Side-chain changes in a minibinder against a single-stranded DNA-binding protein

The target is a single-stranded DNA-binding protein from Bacteroidota.

Target sequence: MKNLLNSVRLIGNVGGNPEVREFEGGKKLAKLNLATNEKVTLGTGTVVENTQWHRLVAWGGVATLMERMVKKGCKLMIEGRLQHRSYLGADGSKREKSEVVVKNILLIEAKGKTVLFTETDSAEQNPVLD

Starting binder sequence: EFIELAAAFRSNSSEFIRYMDYLINKLEKNEDDDDLKNIFDIMKLLKELLKDAGDDERRILIKAFNFILRFVEDKIPF

Every structure and every effect on binding described here is a computed prediction, not a measurement.

The first variant changes the binder by Phe2Arg, Leu5Met, Ile60Met and Phe67Ile. Phe2 and Leu5 make no lasting target contact, Ile60 grazes target Phe117, and Phe67, on helix 4, lies against target Met77, Ile78, Glu79, Asn104, Leu106 and Phe117. The result is a poorer predicted binder than the start. It has no reliable placement on the target, perhaps because isoleucine cannot cover the surface that the broad ring did.

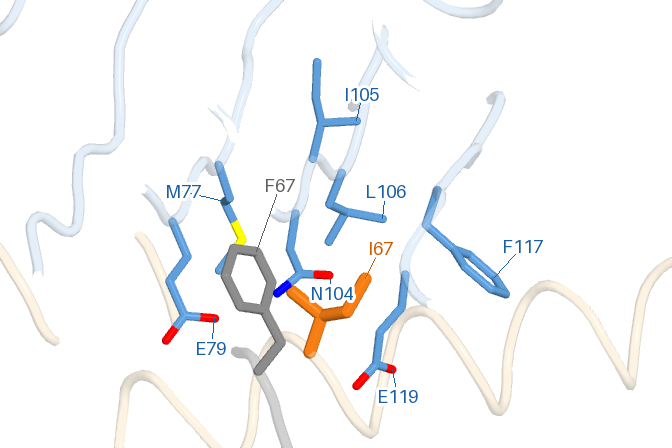
Phe67Ile near target Met77, Leu106 and Phe117, with the old side chain gray, the new one orange and target residues blue. Here and below, any dashes link polar atoms that lie close in one sampled model; a bond that most other predictions lack is treated as absent in the text.

Again from the start come Asp35Trp, Leu45Ile, Ala64Leu and Arg70Gly. Asp35 has no regular partner, Leu45 meets target Val115, Ala64 meets target Phe117, and Arg70 forms a salt bridge with target Glu79 and a backbone hydrogen bond with target Arg9. This variant is a poorer predicted binder, with an uncertain position. Glycine cannot form the salt bridge and tends to loosen helices, which may contribute.

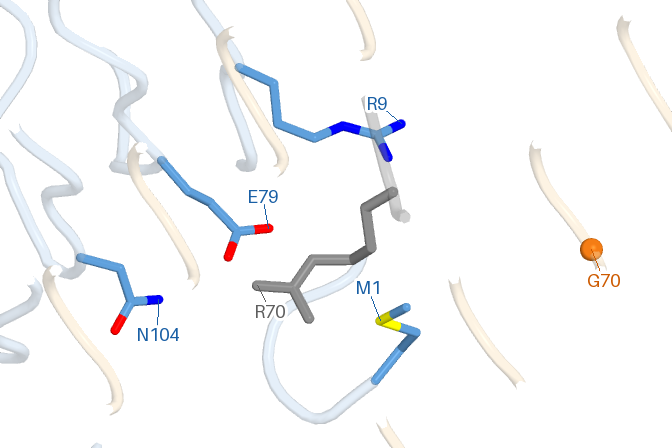
Arg70Gly beside target Arg9 and Glu79.

Leu5Phe and Phe67Ser alter a residue outside the interface and the ring covering target Met77 and Leu106. The pair gives a poorer predicted binder that settles nowhere clearly. Small, polar serine probably leaves that hydrophobic patch uncovered.

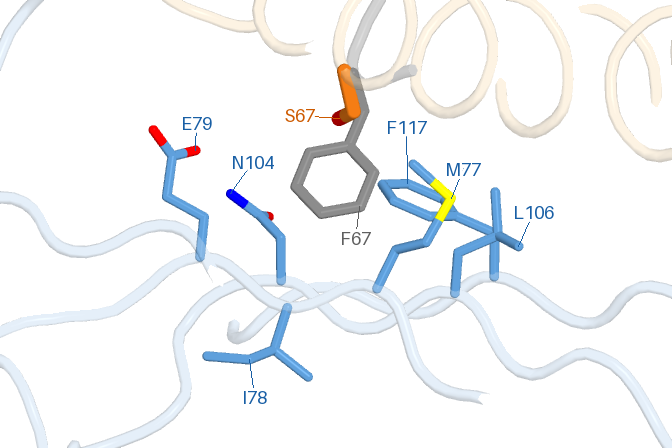
Phe67Ser among target Met77, Asn104 and Leu106.

Ala64Lys, Ile68Thr and Phe71Leu all fall on helix 4. Ala64 touches target Phe117, Ile68 touches target Met77 and Leu106, and Phe71 rests on target Arg9, Ile11 and Met77. A poorer predicted binder results. No dependable complex emerges, plausibly because a nonpolar face gains a charge and a hydroxyl while losing a ring.

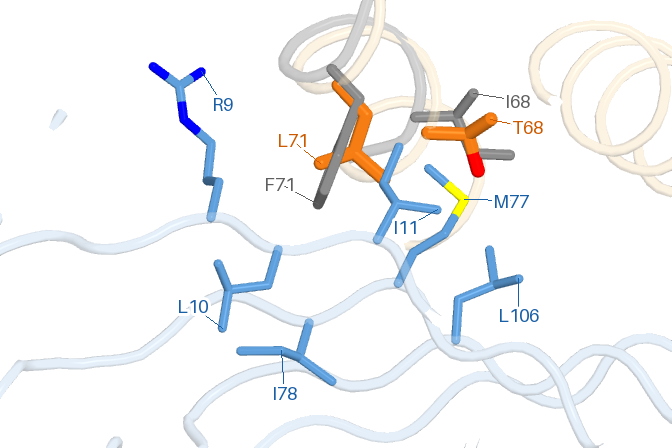
Phe71Leu and Ile68Thr facing target Ile11, Met77 and Leu106.

Leu46Ala and Phe71Thr replace a helix 3 leucine lying on target Val115 and the ring over target Arg9, Ile11 and Met77. Compared with the start, this is a poorer predicted binder. Its placement is unresolved, and the loss of nonpolar surface on both helices is a likely cause.

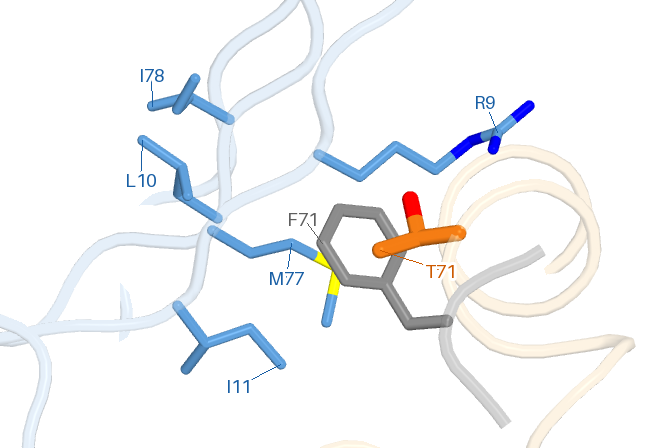
Phe71Thr near target Arg9, Ile11 and Met77.

Next are Ile42Glu, Leu45Met and Ala64Leu. Ile42 sits against target Met77 and Ile108, Leu45 against target Val115, and Ala64 against target Phe117. The combination is a poorer predicted binder and lacks a trustworthy arrangement. Burying glutamate's charge among hydrophobic side chains would be costly, though the other changes may also matter.

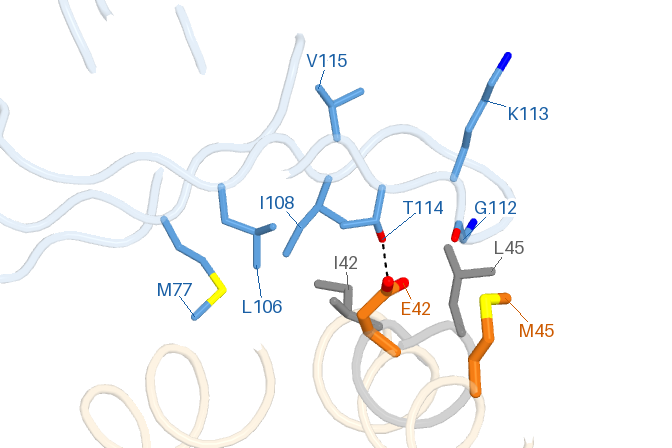
Ile42Glu and Leu45Met with target Met77, Ile108 and Val115.

Asn38Gln and Phe71Ile change a residue that brushes target Lys75 and the ring on target Arg9, Ile11 and Met77. Predicted binding is about the same, so the start remains the best design so far. Ile71 keeps target Arg9 and Met77 but loses Ile11, while Gln38 makes only glancing contacts. Binder Leu45 now reaches target Ile108 and binder Leu61 reaches target Val115, which may offset the missing ring.

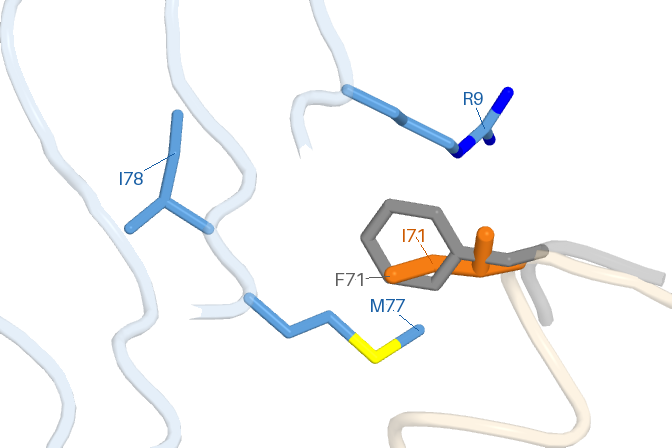
Phe71Ile beside target Arg9, Met77 and Ile78.

Leu49Lys, Ile60Tyr and Phe78Val follow. Of the old residues, only Ile60 reaches the target, lightly, at Phe117. This variant is a better predicted binder and becomes the best design so far. The binder shifts, and Tyr60 lies against target Phe117 and hydrogen-bonds to its backbone, while Lys49 and Val78 stay out of contact. Tyrosine offers both a ring and a hydroxyl, making it the likeliest contributor, although it is not tested alone.

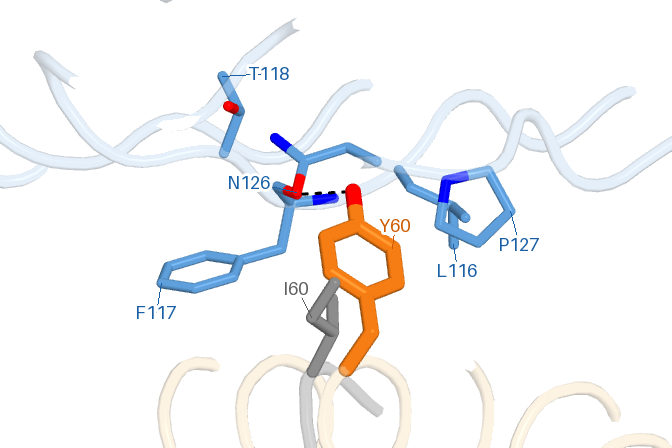
Ile60Tyr near target Leu116, Phe117 and Thr118.

On that design, Asp35Asn and Ala64Met replace residues that skim target Lys75 and rest on target Phe117, respectively. The outcome is a much poorer predicted binder with no reliable placement. The lost negative charge near the target's lysine, the added bulk in this setting, or both could be responsible.

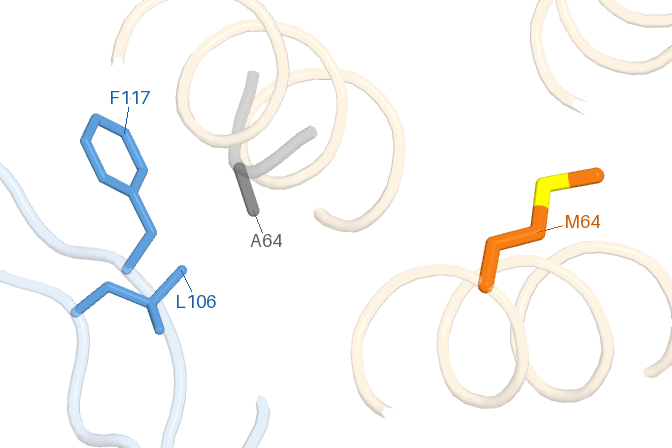
Ala64Met with target Leu106 and Phe117.

Lys49Arg and Ala64Leu pair a position without target contacts with the alanine on target Phe117. They make a much poorer predicted binder, whose position is unclear. Since Lys49Arg preserves the charge, an awkward fit of branched leucine is the more natural suspect.

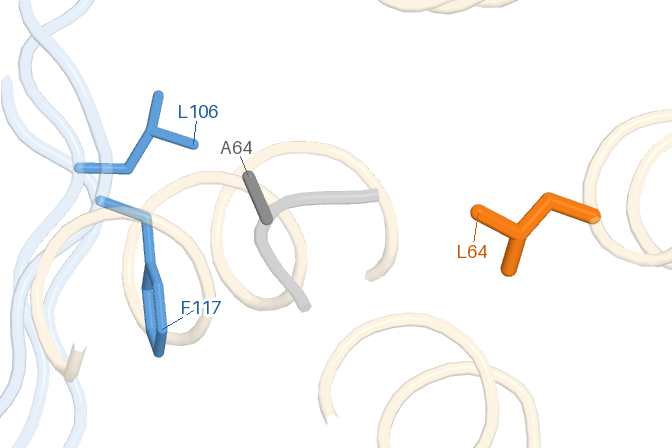
Ala64Leu with target Leu106 and Phe117.

Another variant combines Asn38Thr, Asp41Asn, Lys63Arg and Ala64Met. Asn38 grazes target Lys75 and Ile108, Asp41 has no partner, Lys63 grazes target Phe117 and Glu119, and Ala64 touches target Phe117. Together they yield a better predicted binder, and all are kept. Thr38 hydrogen-bonds to target Lys75, Arg63 forms a salt bridge with target Glu119, and Met64 spans target Leu106, Val115 and Phe117. Binder Asp35 also gains target Ile11. Ala64Met fared badly alongside Asp35Asn, so the value of this flexible hydrophobic side chain apparently depends on the rest of the design.

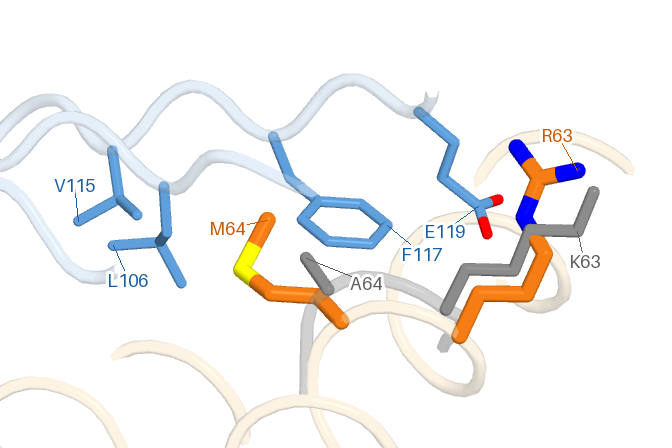
Ala64Met and Lys63Arg facing target Leu106, Val115, Phe117 and Glu119.

Ile39Leu and Leu45Pro sit on helix 3, where Ile39 lightly touches target Ile11 and Met77 and Leu45 lies on target Val115. This is a better predicted binder, and it becomes the best design so far. Binder Leu39 and Ile42 now press on target Met77 as binder Ile68 leaves it, and Pro45 just brushes target Gly112. Proline usually disturbs a helix, but here the pair may let helix 3 sit more closely on the target.

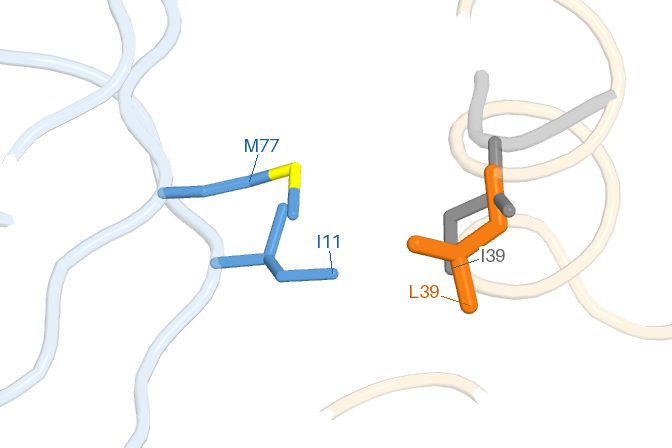
Ile39Leu beside target Ile11 and Met77.

Asp34Glu and Pro45Tyr then replace an aspartate without lasting contacts and the proline near target Gly112. A much poorer predicted binder comes out. Neither new residue holds the target. Helix 3 trades partners: despite gains such as a salt bridge from Asp35 to target Lys75, Thr38 loses its hydrogen bond and Ile42 loses target Met77. This suggests that proline helps set how the helix sits.

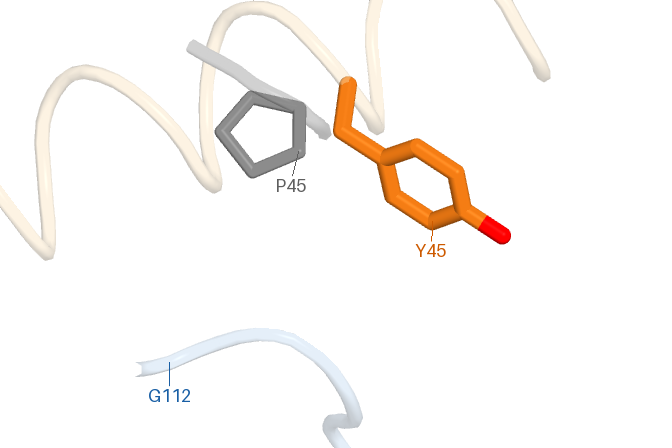
Pro45Tyr near target Gly112.

Ser13Lys and Ile42Val change a helix 2 residue away from the interface and the isoleucine on target Met77 and Ile108. The variant is a better predicted binder, so both changes carry forward. Val42 retains only target Ile108, binder Thr38 gains target Ile11, and binder Phe67 loses target Glu79. A smaller hydrophobic residue may let its neighbors settle, but the contacts do not clearly explain the gain.

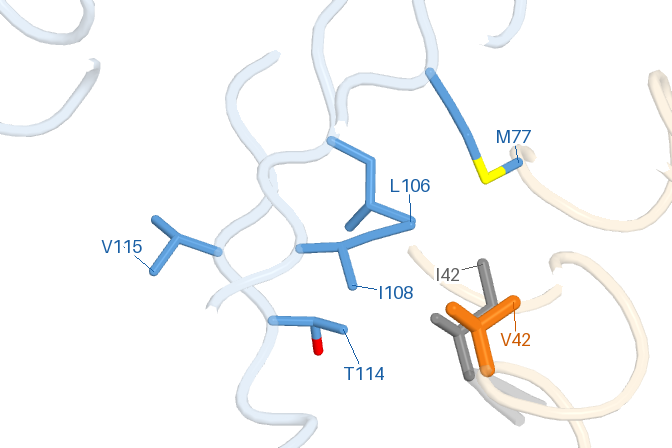
Ile42Val with target Met77, Leu106 and Ile108.

Phe71Met and Asp74Glu act where Phe71 covers target Arg9, Ile11, Met77 and Ile78 and Asp74 forms a salt bridge with that arginine. The result is a poorer predicted binder than the best design so far. Glu74 preserves the bridge, but neither Met71 nor binder Thr38 rests on target Ile11. Thinner coverage of that isoleucine may be the cost, although the earlier Phe71Ile variant tolerated a similar loss while gaining contacts elsewhere.

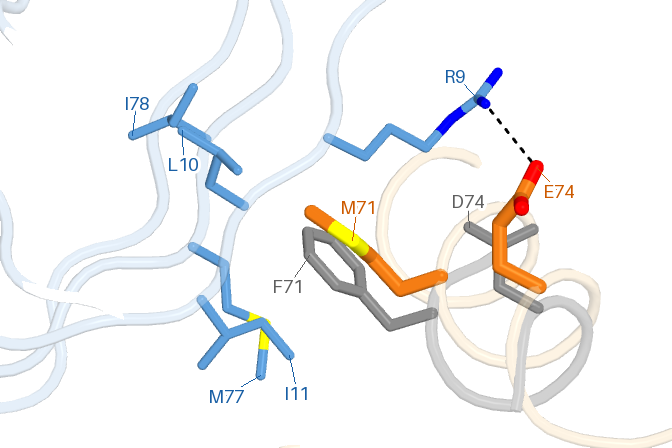
Phe71Met and Asp74Glu near target Arg9, Ile11 and Met77.

Ser14Gly, Asp32Gly, Glu57Arg and Arg58Tyr involve little direct contact, with only the loop residue Asp32 brushing target Lys39. They produce a much poorer predicted binder. None of the new residues engages the target, but the binder moves: its Ile17 and Ile24 come into contact, while its Asp35 and Thr38 leave target Ile11. Flexible glycines and altered charges may disturb the fold that presents the interface.

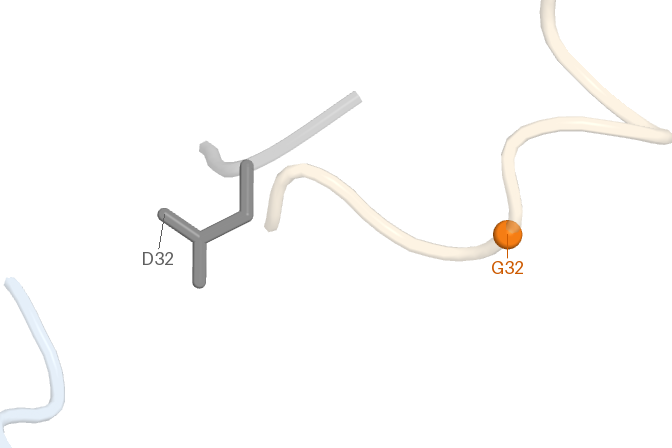
Asp32Gly, with no target residue close enough to draw.

Asp32Tyr, Leu39Thr and Asp74Asn replace the aspartate near target Lys39, the leucine on target Ile11 and Met77, and the charged partner of target Arg9. This variant is a much poorer predicted binder. Thr39 only skims target Met77, and Tyr32 and Asn74 have no lasting partners. Lost hydrophobic contact and the missing salt bridge probably both count.

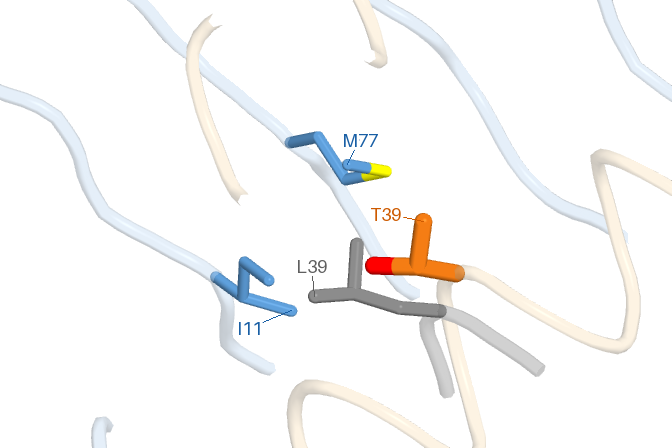
Leu39Thr beside target Ile11 and Met77.

Arg63Phe and Phe67Tyr return to helix 4. In the best design so far, Arg63 pairs with target Asp121, and Phe67 nestles among target Met77, Ile78, Asn104, Ile105, Leu106 and Leu116. What follows is a much poorer predicted binder. Tyr67 hydrogen-bonds to the target backbone at Met77, Glu79 and Asn104, but Phe63 merely grazes target Leu116 and binder Met64 loses target Leu106. The new hydrogen bonds apparently do not repay the lost salt bridge and packing.

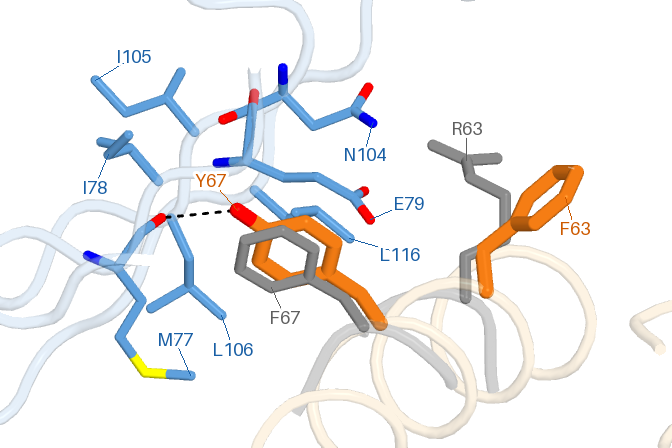
Phe67Tyr and Arg63Phe among target Met77, Glu79, Asn104 and Leu116.

Asp35Ala, Thr38Ile, Met64Leu and Phe71Tyr span both contact helices. Asp35, Thr38 and Phe71 all touch target Ile11, Thr38 hydrogen-bonds to target Lys75, and Met64 lies on target Leu106 and Leu116. The set makes a much poorer predicted binder. Tyr71 adds a hydrogen bond to the backbone of target Ile78, but Ala35 hardly reaches the target, Ile38 lacks the hydrogen-bonding hydroxyl, and Leu64 switches to target Phe117. Any of these losses could outweigh the addition.

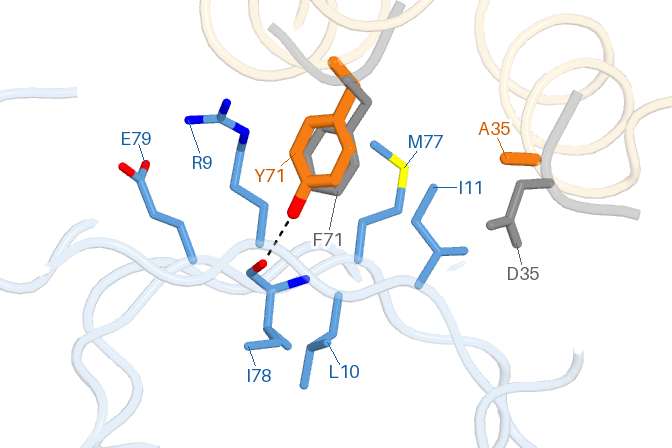
Phe71Tyr and Asp35Ala with target Arg9, Ile11 and Ile78.

The best design overall is the variant that added Ser13Lys and Ile42Val, which also carries Asn38Thr, Ile39Leu, Asp41Asn, Leu45Pro, Leu49Lys, Ile60Tyr, Lys63Arg, Ala64Met and Phe78Val. It is a much better predicted binder than the start, with a confidently modelled interface.

Final binder sequence: EFIELAAAFRSNKSEFIRYMDYLINKLEKNEDDDDLKTLFNVMKPLKEKLKDAGDDERRYLIRMFNFILRFVEDKIPV

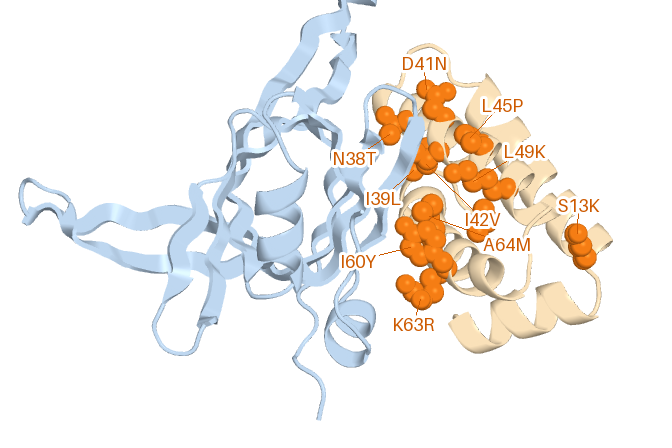
The final complex, with the target pale blue, the binder pale orange and side chains that differ from the start as orange spheres.

The predictions favor a binder whose helices 3 and 4 cover the hydrophobic strand residues Ile11, Met77, Leu106, Ile108 and Leu116 of the target. On the binder, that means phenylalanine at 67 and 71, aliphatic side chains such as Leu39, Val42 and Ile68, and flexible methionine at 64. Around this core they favor matched polar groups: Thr38 hydrogen-bonding to target Lys75, Tyr60 to the backbone of target Leu116, and salt bridges from Arg63, Arg70 and Asp74 to target Asp121, Glu79 and Arg9, respectively. Binder Asp32, Asp35 and Pro45 also appear worth keeping.

The predictions disfavor polar or charged replacements in the binder's hydrophobic face, leucine at 64, new glycines in helices, and trading established contacts for tyrosine hydrogen bonds at 67 or 71. Because every variant combines changes, these preferences are firmer for the combinations than for any single residue.